# Minibinder mutations at the cyclopentanol dehydrogenase interface

The target is cyclopentanol dehydrogenase from Bacteroidota.

Target sequence: MKRFENKVAFITGGNSGIGKAVAVLMAREGAKIVIADLKENKETLEEVLKEGTDVRFIACDVSNHEEVEKAVNETVKAFGSLDVAVNNAGIVDASPVHEKSVEEWQKVININLSGVFYGMKYQIAQMRKQETGGAVINMGSIMSQVAEFGIASYASSKHGLVGLTKVAALENGTNNIRVNAIGPGYIETPLLMDNAAQSAEYRSYMESKHAMKRLGKPEEIAKAVLFLASEDASFCTGAYLPVDGGYLIQ

Starting binder sequence: SLSDLSPEEQRALSRMSHVVNGMEFGEAQSRFEADPDLRKELVDKVRSYLRRHSPRIAKLFDAIMR

Co-folded model of the target and the binder:
């Protein structure tokens, strides 16, 4: 049986990366897909359509709460419900605390933290209207738990969304709404793989930081998202699930 | 190898790693595709820092980012 037959999934940052992997895999399991992203990506839409389900692109900047509200409303208008929400949109920056401009700080916080809050606000409001409730998955990071040089705004946003996850889960436990976060480790990217010779030393170093001695694949993160979104995770709420090849336990 | 880095080289590699891993997978790729100037600004800032503080790590970054 397909786990998401007749379910509607709303995915921010769904054009690429982990978000795209989630979209493709959920569609393969019967979900109708809404990709909420800044610009349409026809290749991604075609890949989702190949799985034999419906897909809709909705232009949405997650740092703008009015656009998030509109995207949620359009999802319901198009497909009749919103059953799974994946808050995956985000950005990175890289500057030490004393050199980080206020503007750089605010941009990362507005997208990575406030954008997750705006997502949950409107997604949960919709799910509370539905007897079936829903599931929310927030894309965290290993940097939800630890730190690295130069990532003050990124790490703060990823730590903060774990708090948002816990509070939303607590408030909605009796509404058939589950809210969880995922903590990915380092993932294989086209940049690294297309430049294999040039990146070999770097890849070996990064691999060594994981107990599994390898990088993860986007599909491995996406499968964990599907688990948390599915009825197989019916007793999982308020959780932070590392999917990190053992990065955090060292 | 990168197994024996000075503290300054470790900081440089950490800063590089965030950019290298974040730009295409993770959460950032669609934003940087939508705003190529933002991507360039981030990459140029990191490259400049690496060249000033760790030529070895800067060379690695340049090789990967090509």
């Amino acid at each position: 049986m397909k786990r998401f037959e007749n379910k509607v999934a709303f995915i921010t940052g769904g054009n690429s990366g982990i978000g795209k992997a989630v979209a493709v895999l959920m569609a393969r399991e019967g979900a109708k897909i809404v990709i909420a992203d800044l610009k349409e990506n026809k290749e991604t839409l075609e890949e989702v359509l190949k799985e034999g389900t419906d897909v809709r692109f909705i232009a949405c900047d997650v740092s703008n709460h009015e656009e998030v509200e509109k995207a949620v409303n359009e999802t319901v208008k198009a497909f009749g419900s919103l059953d799974v929400a994946v808050n995956n949109a985000g950005i990175v920056d890289a500057s030490p605390v004393h050199e980080k401009s206020v503007e750089e700080w605010q941009k990362v916080i507005n997208i990575n933290l406030s954008g997750v809050f705006y997502g949950m606000k409107y997604q949960i409001a919709q799910m509370r209207k539905q007897e079936t409730g829903g599931a929310v998955i927030n894309m965290g990071s290993i940097m939800s738990q630890v730190a690295e040089f130069g990532i003050a705004s990124y790490a703060s946003s990823k730590h903060g969304l774990v708090g948002l996850t816990k509070v939303a889960a607590l408030e909605n436990g009796t509404n058939n709404i589950r809210v969880n976060a995922i903590g990915p480790g380092y993932i294989e990217t086209p940049l690294l793989m297309d430049n294999a010779a040039q990146s070999a030393e770097y890849r070996s170093y990064m691999e060594s930081k994981h107990a599994m001695k390898r990088l993860g694949k986007p599909e491995e993160i996406a499968k964990a998202v599907l688990f948390l979104a599915s009825e197989d995770a019916s007793f999982c709420t308020g959780a932070y699930l590392p999917v990190d090849g053992g990065y955090l336990i060292q | 190898s990168l197994s024996d880095l000075s503290p300054e080289e470790q900081r440089a590699l950490s800063r590089m790693s965030h950019v290298v891993n974040g730009m295409e997978f993770g959460e950032a790729q669609s934003r940087f595709e939508a705003d190529p100037d933002l991507r360039k600004e981030l990459v140029d800032k990191v490259r400049s820092y690496l060249r000033r503080h760790s030529p070895r790590i800067a060379k690695l970054f340049d090789a990967i980012m090509r």

Structures and outcomes alike are computed rather than measured, with each effect drawn from a comparison of predicted interfaces.

## Helix 1 and the surrounding contacts

The first trial makes R15->F in the binder's helix 1. In simulations of the complex, this variant is predicted to bind more favorably than the starting design and becomes the baseline, the design that further mutations build on. Arginine touches the target's A94. Phenylalanine keeps that contact, reaches target F149 and G150, and adds a backbone hydrogen bond to E148. A ring plausibly suits this largely nonpolar loop patch better than a charge does. Binder E27 also shifts, losing its salt bridge to target K158 and approaching the acidic D37 and D61.

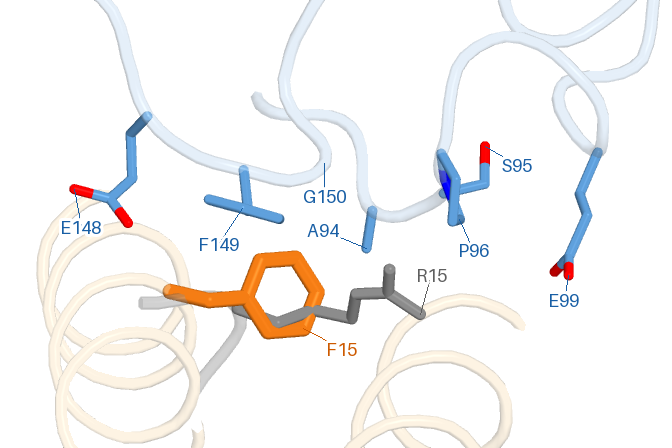
R15->F near target A94, E148, F149 and G150, with the old side chain gray, the new one orange and target residues blue. In every panel, a dashed line is a polar contact in that particular model; the text goes by what most predictions agree on, which may be fewer bonds.

Next is R31->I in helix 2. The variant is predicted to bind about as strongly as the baseline, so it is not kept. Isoleucine gives up arginine's salt bridge to target D61, but still lies against L38, I91 and I111 and also meets G90. The salt bridge appears replaceable in this hydrophobic setting.

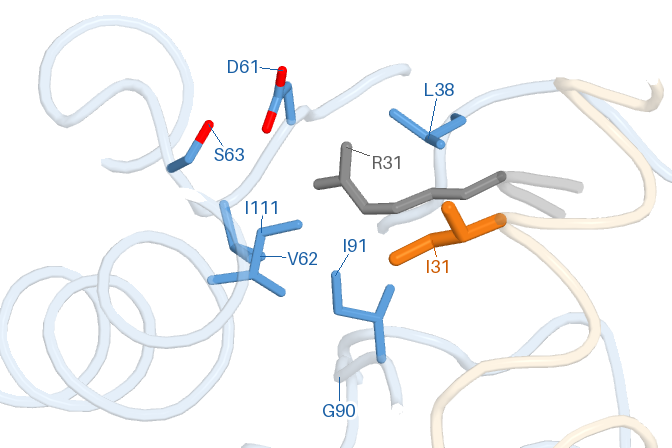
R31->I among target L38, D61, G90, I91 and I111.

Given I64->T in helix 4, the model expects essentially unaltered binding, and isoleucine stays. It touches target L191, S199 and Y202, whereas the smaller, more polar threonine reaches only L191. The lost contacts seem to contribute little.

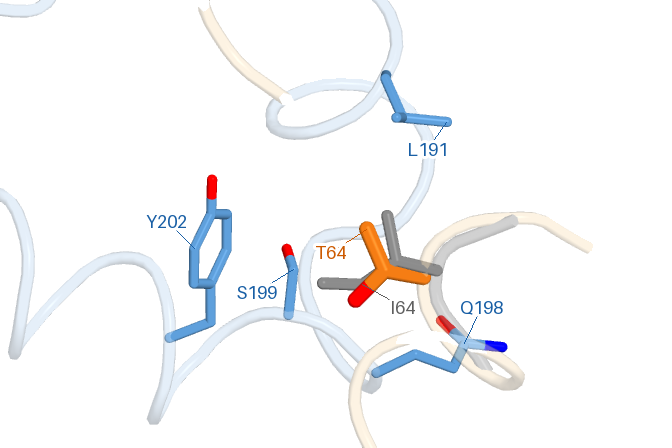
I64->T beside target L191, Q198, S199 and Y202.

Relative to the baseline, the helix 1 pair F15->L and H18->F makes the predicted interaction neither stronger nor weaker, and the pair is dropped. Leucine retains target A94 and F149 but loses G150 and the hydrogen bond to E148. At position 18, phenylalanine adds target V92 and M143 to histidine's contacts with I151 and Y154. A loss may be cancelling a gain, though this trial cannot separate them.

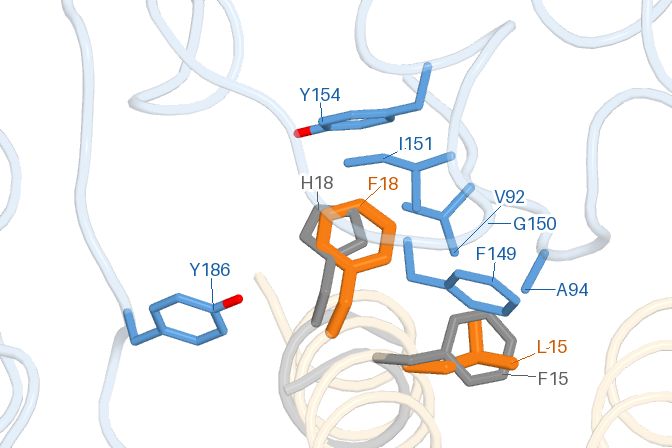
F15->L and H18->F with target V92, A94, F149, I151 and Y154.

With L2->S in the binder's N-terminal loop and E24->L in helix 1, computed binding is flat, and neither is kept. Serine loses leucine's contacts with target E201 and Y202 and only grazes Y205. Binder E24 lies along target T189 to L191, hydrogen bonding to T189 and the L191 backbone, while its replacement just brushes L191. Both sets of contacts look dispensable, although a new hydrogen bond from binder E27 to target Y154 could be compensating.

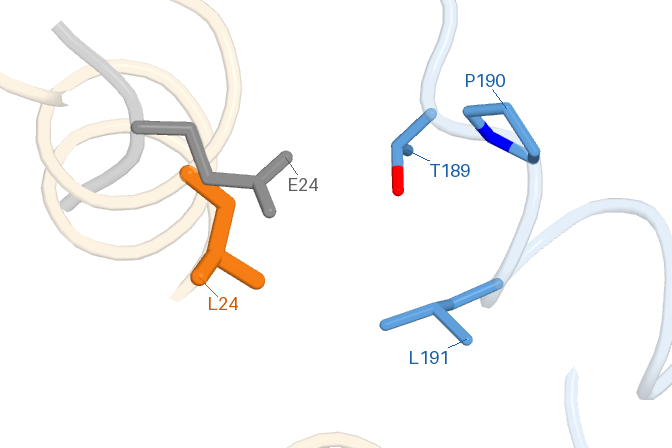
E24->L next to target T189, P190 and L191.

## Binder positions 18, 31 and 38

The next trial combines H18->F in helix 1 with R31->Y in helix 2. In the simulated complex, this variant is predicted to bind more favorably than the baseline, and both mutations carry forward. Phenylalanine keeps histidine's partners, target I151 and Y154, and adds V92, M143, E148 and Y186. Tyrosine preserves the contacts with target L38, I91 and I111 without the D61 salt bridge. Better filling of the mostly hydrophobic pocket around position 18 is a reasonable explanation, but neither mutation is tested alone.

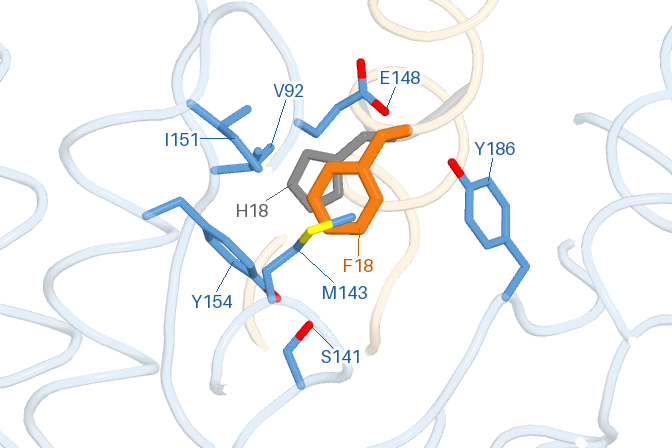
H18->F surrounded by target V92, M143, E148, I151, Y154 and Y186.

The Y31->W variant is expected to bind about as strongly as the new baseline, so tyrosine remains. Tryptophan rests against the same target L38, I91 and I111 and extends to D61. The extra ring surface apparently adds little here.

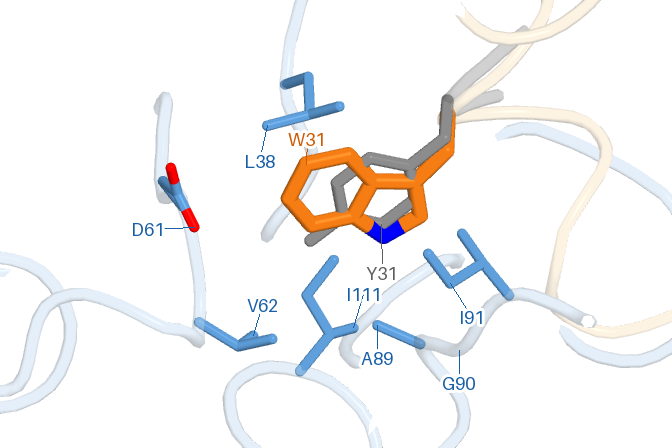
Y31->W among target L38, D61, I91 and I111.

Given L38->A in the binder's helix 3, modelled binding is about unchanged, and the baseline stands. Leucine leans against target K107, which alanine hardly reaches. Trimming a side chain without a penalty suggests that its contact bears little of the load.

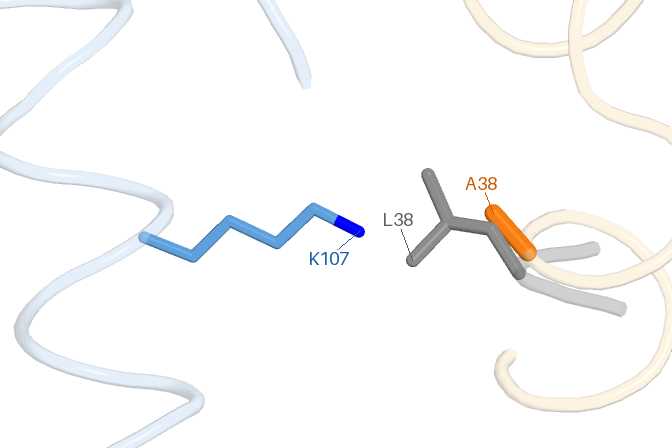
Binder mutation L38->A opposite target K107.

Compared with the baseline, Y31->V leaves the predicted interaction about as strong, and it is not adopted. Valine keeps target I91 but falls short of L38 and I111. Position 31 thus tolerates very different sizes, which points indirectly to H18->F as the more useful half of the pair carried forward.

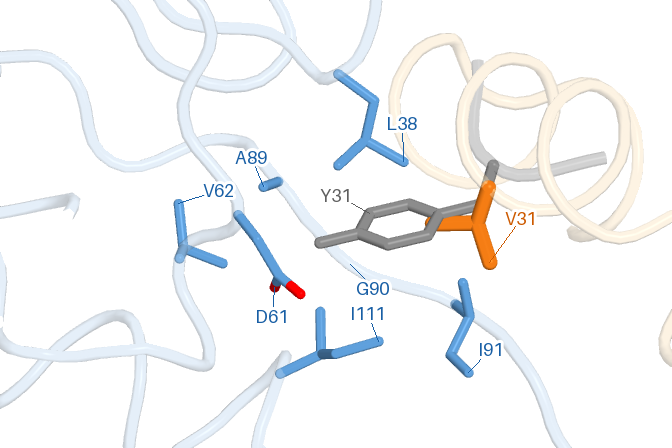
Y31->V near target L38, I91 and I111.

With F18->L in helix 1, predicted binding goes down, so phenylalanine stays. Leucine still meets target M143, E148, I151 and Y186 but loses V92 and Y154. Binder S14 also loses a hydrogen bond to target K209. Being hydrophobic seems insufficient here, perhaps because it takes a broad, flat ring to span the pocket.

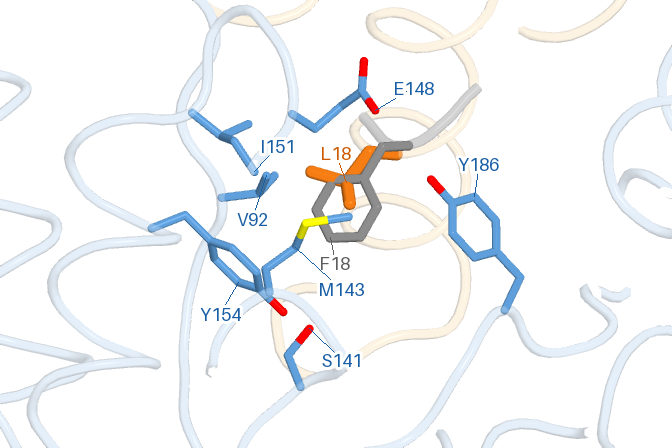
F18->L with target V92, M143, I151, Y154 and Y186.

## Around the target's V92 to A94 loop

The following trial makes K45->N in helix 3. In simulations, the variant is predicted to bind more favorably, and it becomes the baseline. Lysine forms a salt bridge with target E104, while the shorter, neutral asparagine touches A94 instead. Elsewhere, binder F18 gains target I142 and binder V19 gains target V92. The local exchange does not readily explain the gain. Salt bridges can be worth little once the cost of shedding water is paid, and helix 1 may be settling more snugly.

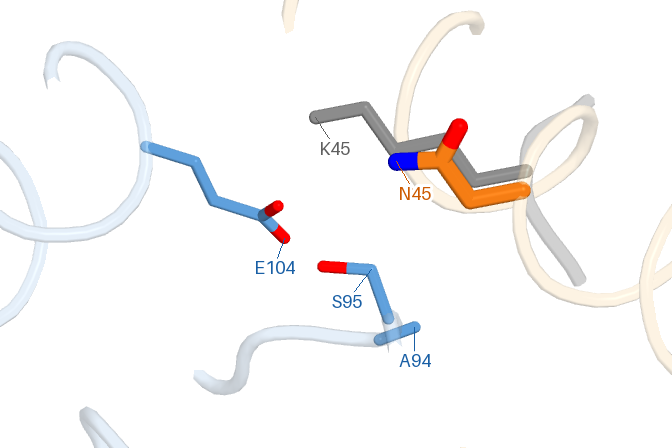
K45->N beside target A94, S95 and E104.

The G22->V variant, in helix 1, is predicted to bind more strongly and is carried forward. Glycine has no side chain and makes only glancing contact with target V92. Valine sits against both V92 and Y154, so it probably fills a gap with nonpolar surface. Binder S17 also gains a hydrogen bond to target Y186, while binder E24 loses packing against target T189 and L191.

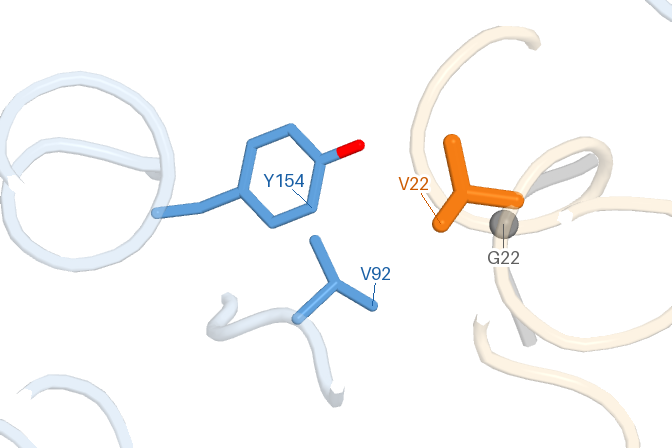
G22->V next to target V92 and Y154.

## Along the target-facing side of helix 1

Given L13->F, the model expects diminished binding, and leucine is retained. Both side chains contact target Y202 and Y205, so the direct partners do not explain the drop. The bulkier ring may nudge the helix out of place: hydrogen bonds from binder S1 to target E201 and from binder S17 to target Y186 disappear.

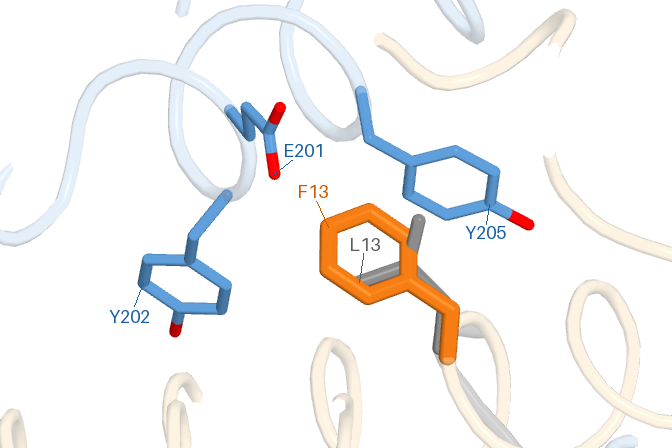
L13->F beside target E201, Y202 and Y205.

Relative to the baseline, F18->M makes the predicted interaction far weaker, and it is discarded. Methionine holds on to target I142, M143, E148 and Y186, but loses I151, Y154 and the backbone hydrogen bond to Y186. Binder S17 loses its bond to that tyrosine too. As with leucine, removing the ring costs the Y154 contact, suggesting that a flexible chain cannot reproduce phenylalanine's fit.

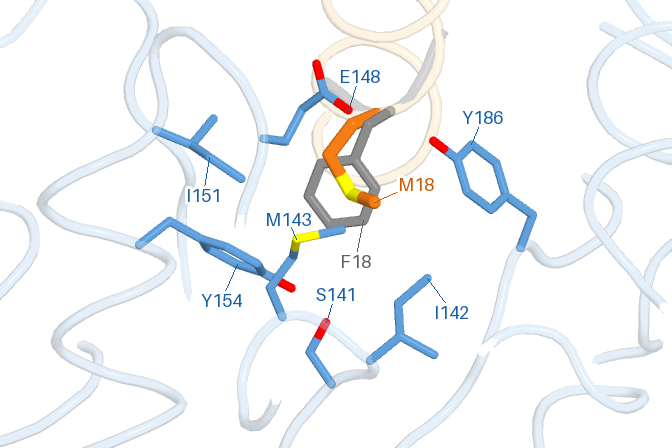
F18->M among target I142, M143, E148, I151, Y154 and Y186.

With F18->Y on the binder, computed binding is down, and the baseline is unchanged. Tyrosine keeps most of phenylalanine's contacts, loses target E148, and gains hydrogen bonds to S141 and Y154. Those bonds may not repay the cost of burying a hydroxyl in a tight space. Taken with histidine, leucine and methionine, this suggests a pocket that prefers a side chain both aromatic and nonpolar.

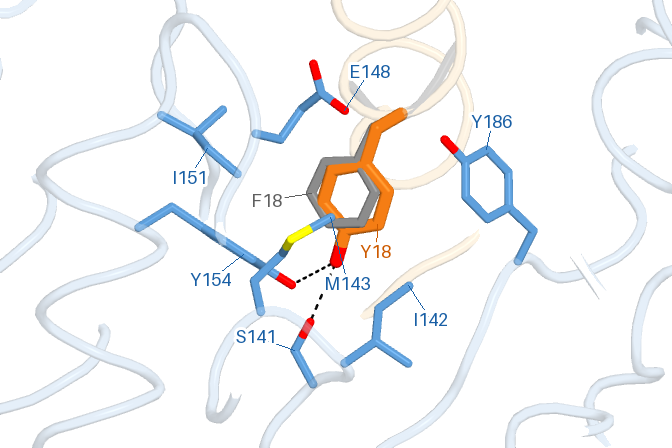
F18->Y with target S141, E148, I151, Y154 and Y186.

Next comes N21->V, one turn along the helix. In the simulated complex, it is predicted to bind less favorably than the baseline and is set aside. Both residues touch target Y186, but valine cannot make asparagine's hydrogen bond to the I187 backbone. Leaving that backbone group without its partner is a likely cost. Binder S17 and E27 also lose their hydrogen bonds to target Y186 and Y154, respectively.

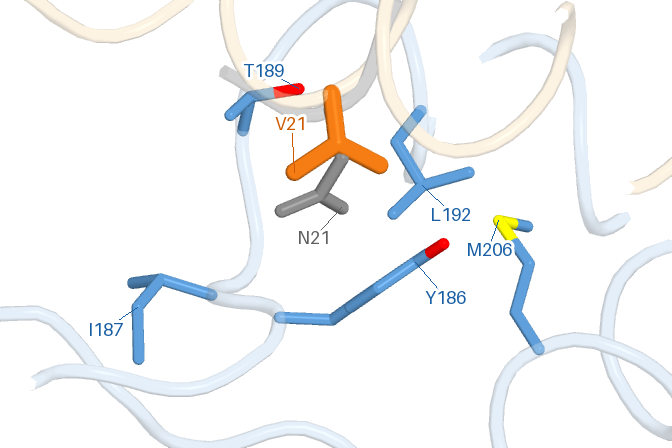
N21->V near target Y186, I187 and T189.

The F25->Y variant is expected to bind less strongly, so phenylalanine remains. Either ring lies along target I187, T189 and P190, and tyrosine also reaches E188. Its hydroxyl gains no hydrogen bond to the target, so it may add bulk and polarity for no return. More distant changes could matter too, including a lost hydrogen bond from binder S30 to the target's G13 backbone.

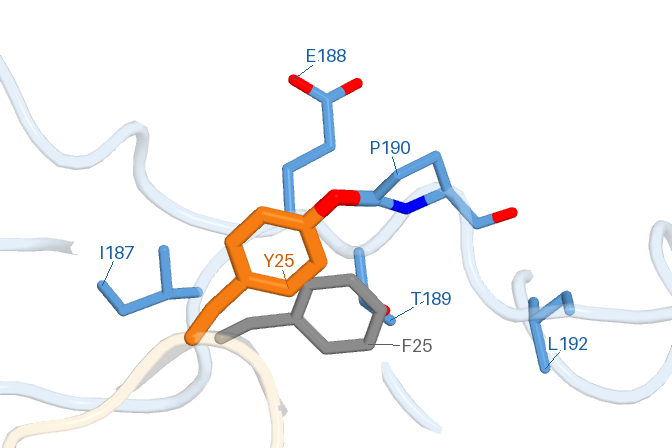
F25->Y along target I187, E188, T189 and P190.

Given V22->E, the model predicts reduced binding, and valine stays. Glutamate touches the same target V92 and Y154 and hydrogen bonds to Y154, but binder E27 loses its own bond to that residue. Placing a charge in this partly nonpolar gap, near another glutamate, probably costs more than the new bond returns.

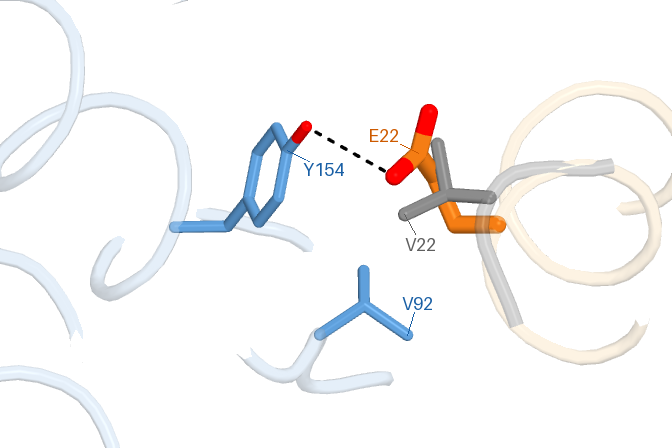
V22->E beside target V92 and Y154.

## The whole interface

The best design overall carries R15->F, H18->F, G22->V, R31->Y and K45->N. It is predicted to bind far better than the starting design, and its interface is modelled with confidence.

Final binder sequence: SLSDLSPEEQRALSFMSFVVNVMEFGEAQSYFEADPDLRKELVDNVRSYLRRHSPRIAKLFDAIMR

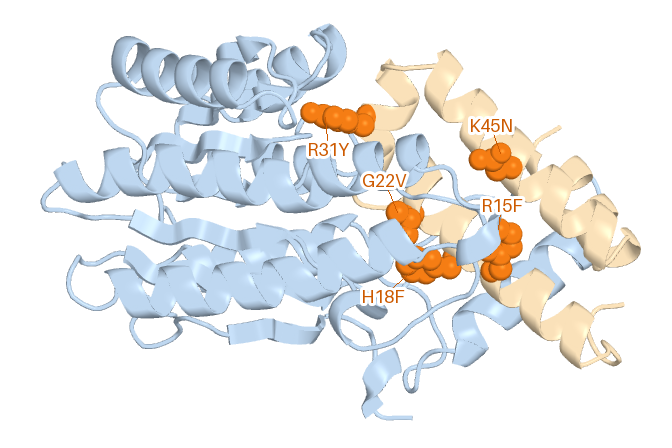
The final complex, with the target pale blue, the binder pale orange and side chains that differ from the start shown as orange spheres.

The predictions favor an interface carried by the binder's helix 1. Position 18 does best with phenylalanine, in the pocket lined by target I142, M143, I151, Y154 and Y186. Position 22 favors a compact hydrophobic residue against target V92 and Y154, and position 15 favors phenylalanine over arginine beside target A94, F149 and G150. On one substitution each, the binder is also better off keeping L13 against target Y202 and Y205, N21 for its hydrogen bond to the target's backbone, and F25 along the target's I187 to P190 loop.

Outside that helix, the predictions are more permissive. Binder position 31 accepts hydrophobic side chains from valine to tryptophan, positions 38 and 64 tolerate smaller residues, and position 45 favors neutral asparagine over a salt-bridging lysine.

What the predictions disfavor is removing the ring at 18, adding a hydroxyl at 18 or 25, enlarging 13 to phenylalanine, swapping the amide at 21 for valine, or putting a negative charge at 22. At positions 18 and 22 especially, they reward a close nonpolar fit over an extra side-chain hydrogen bond.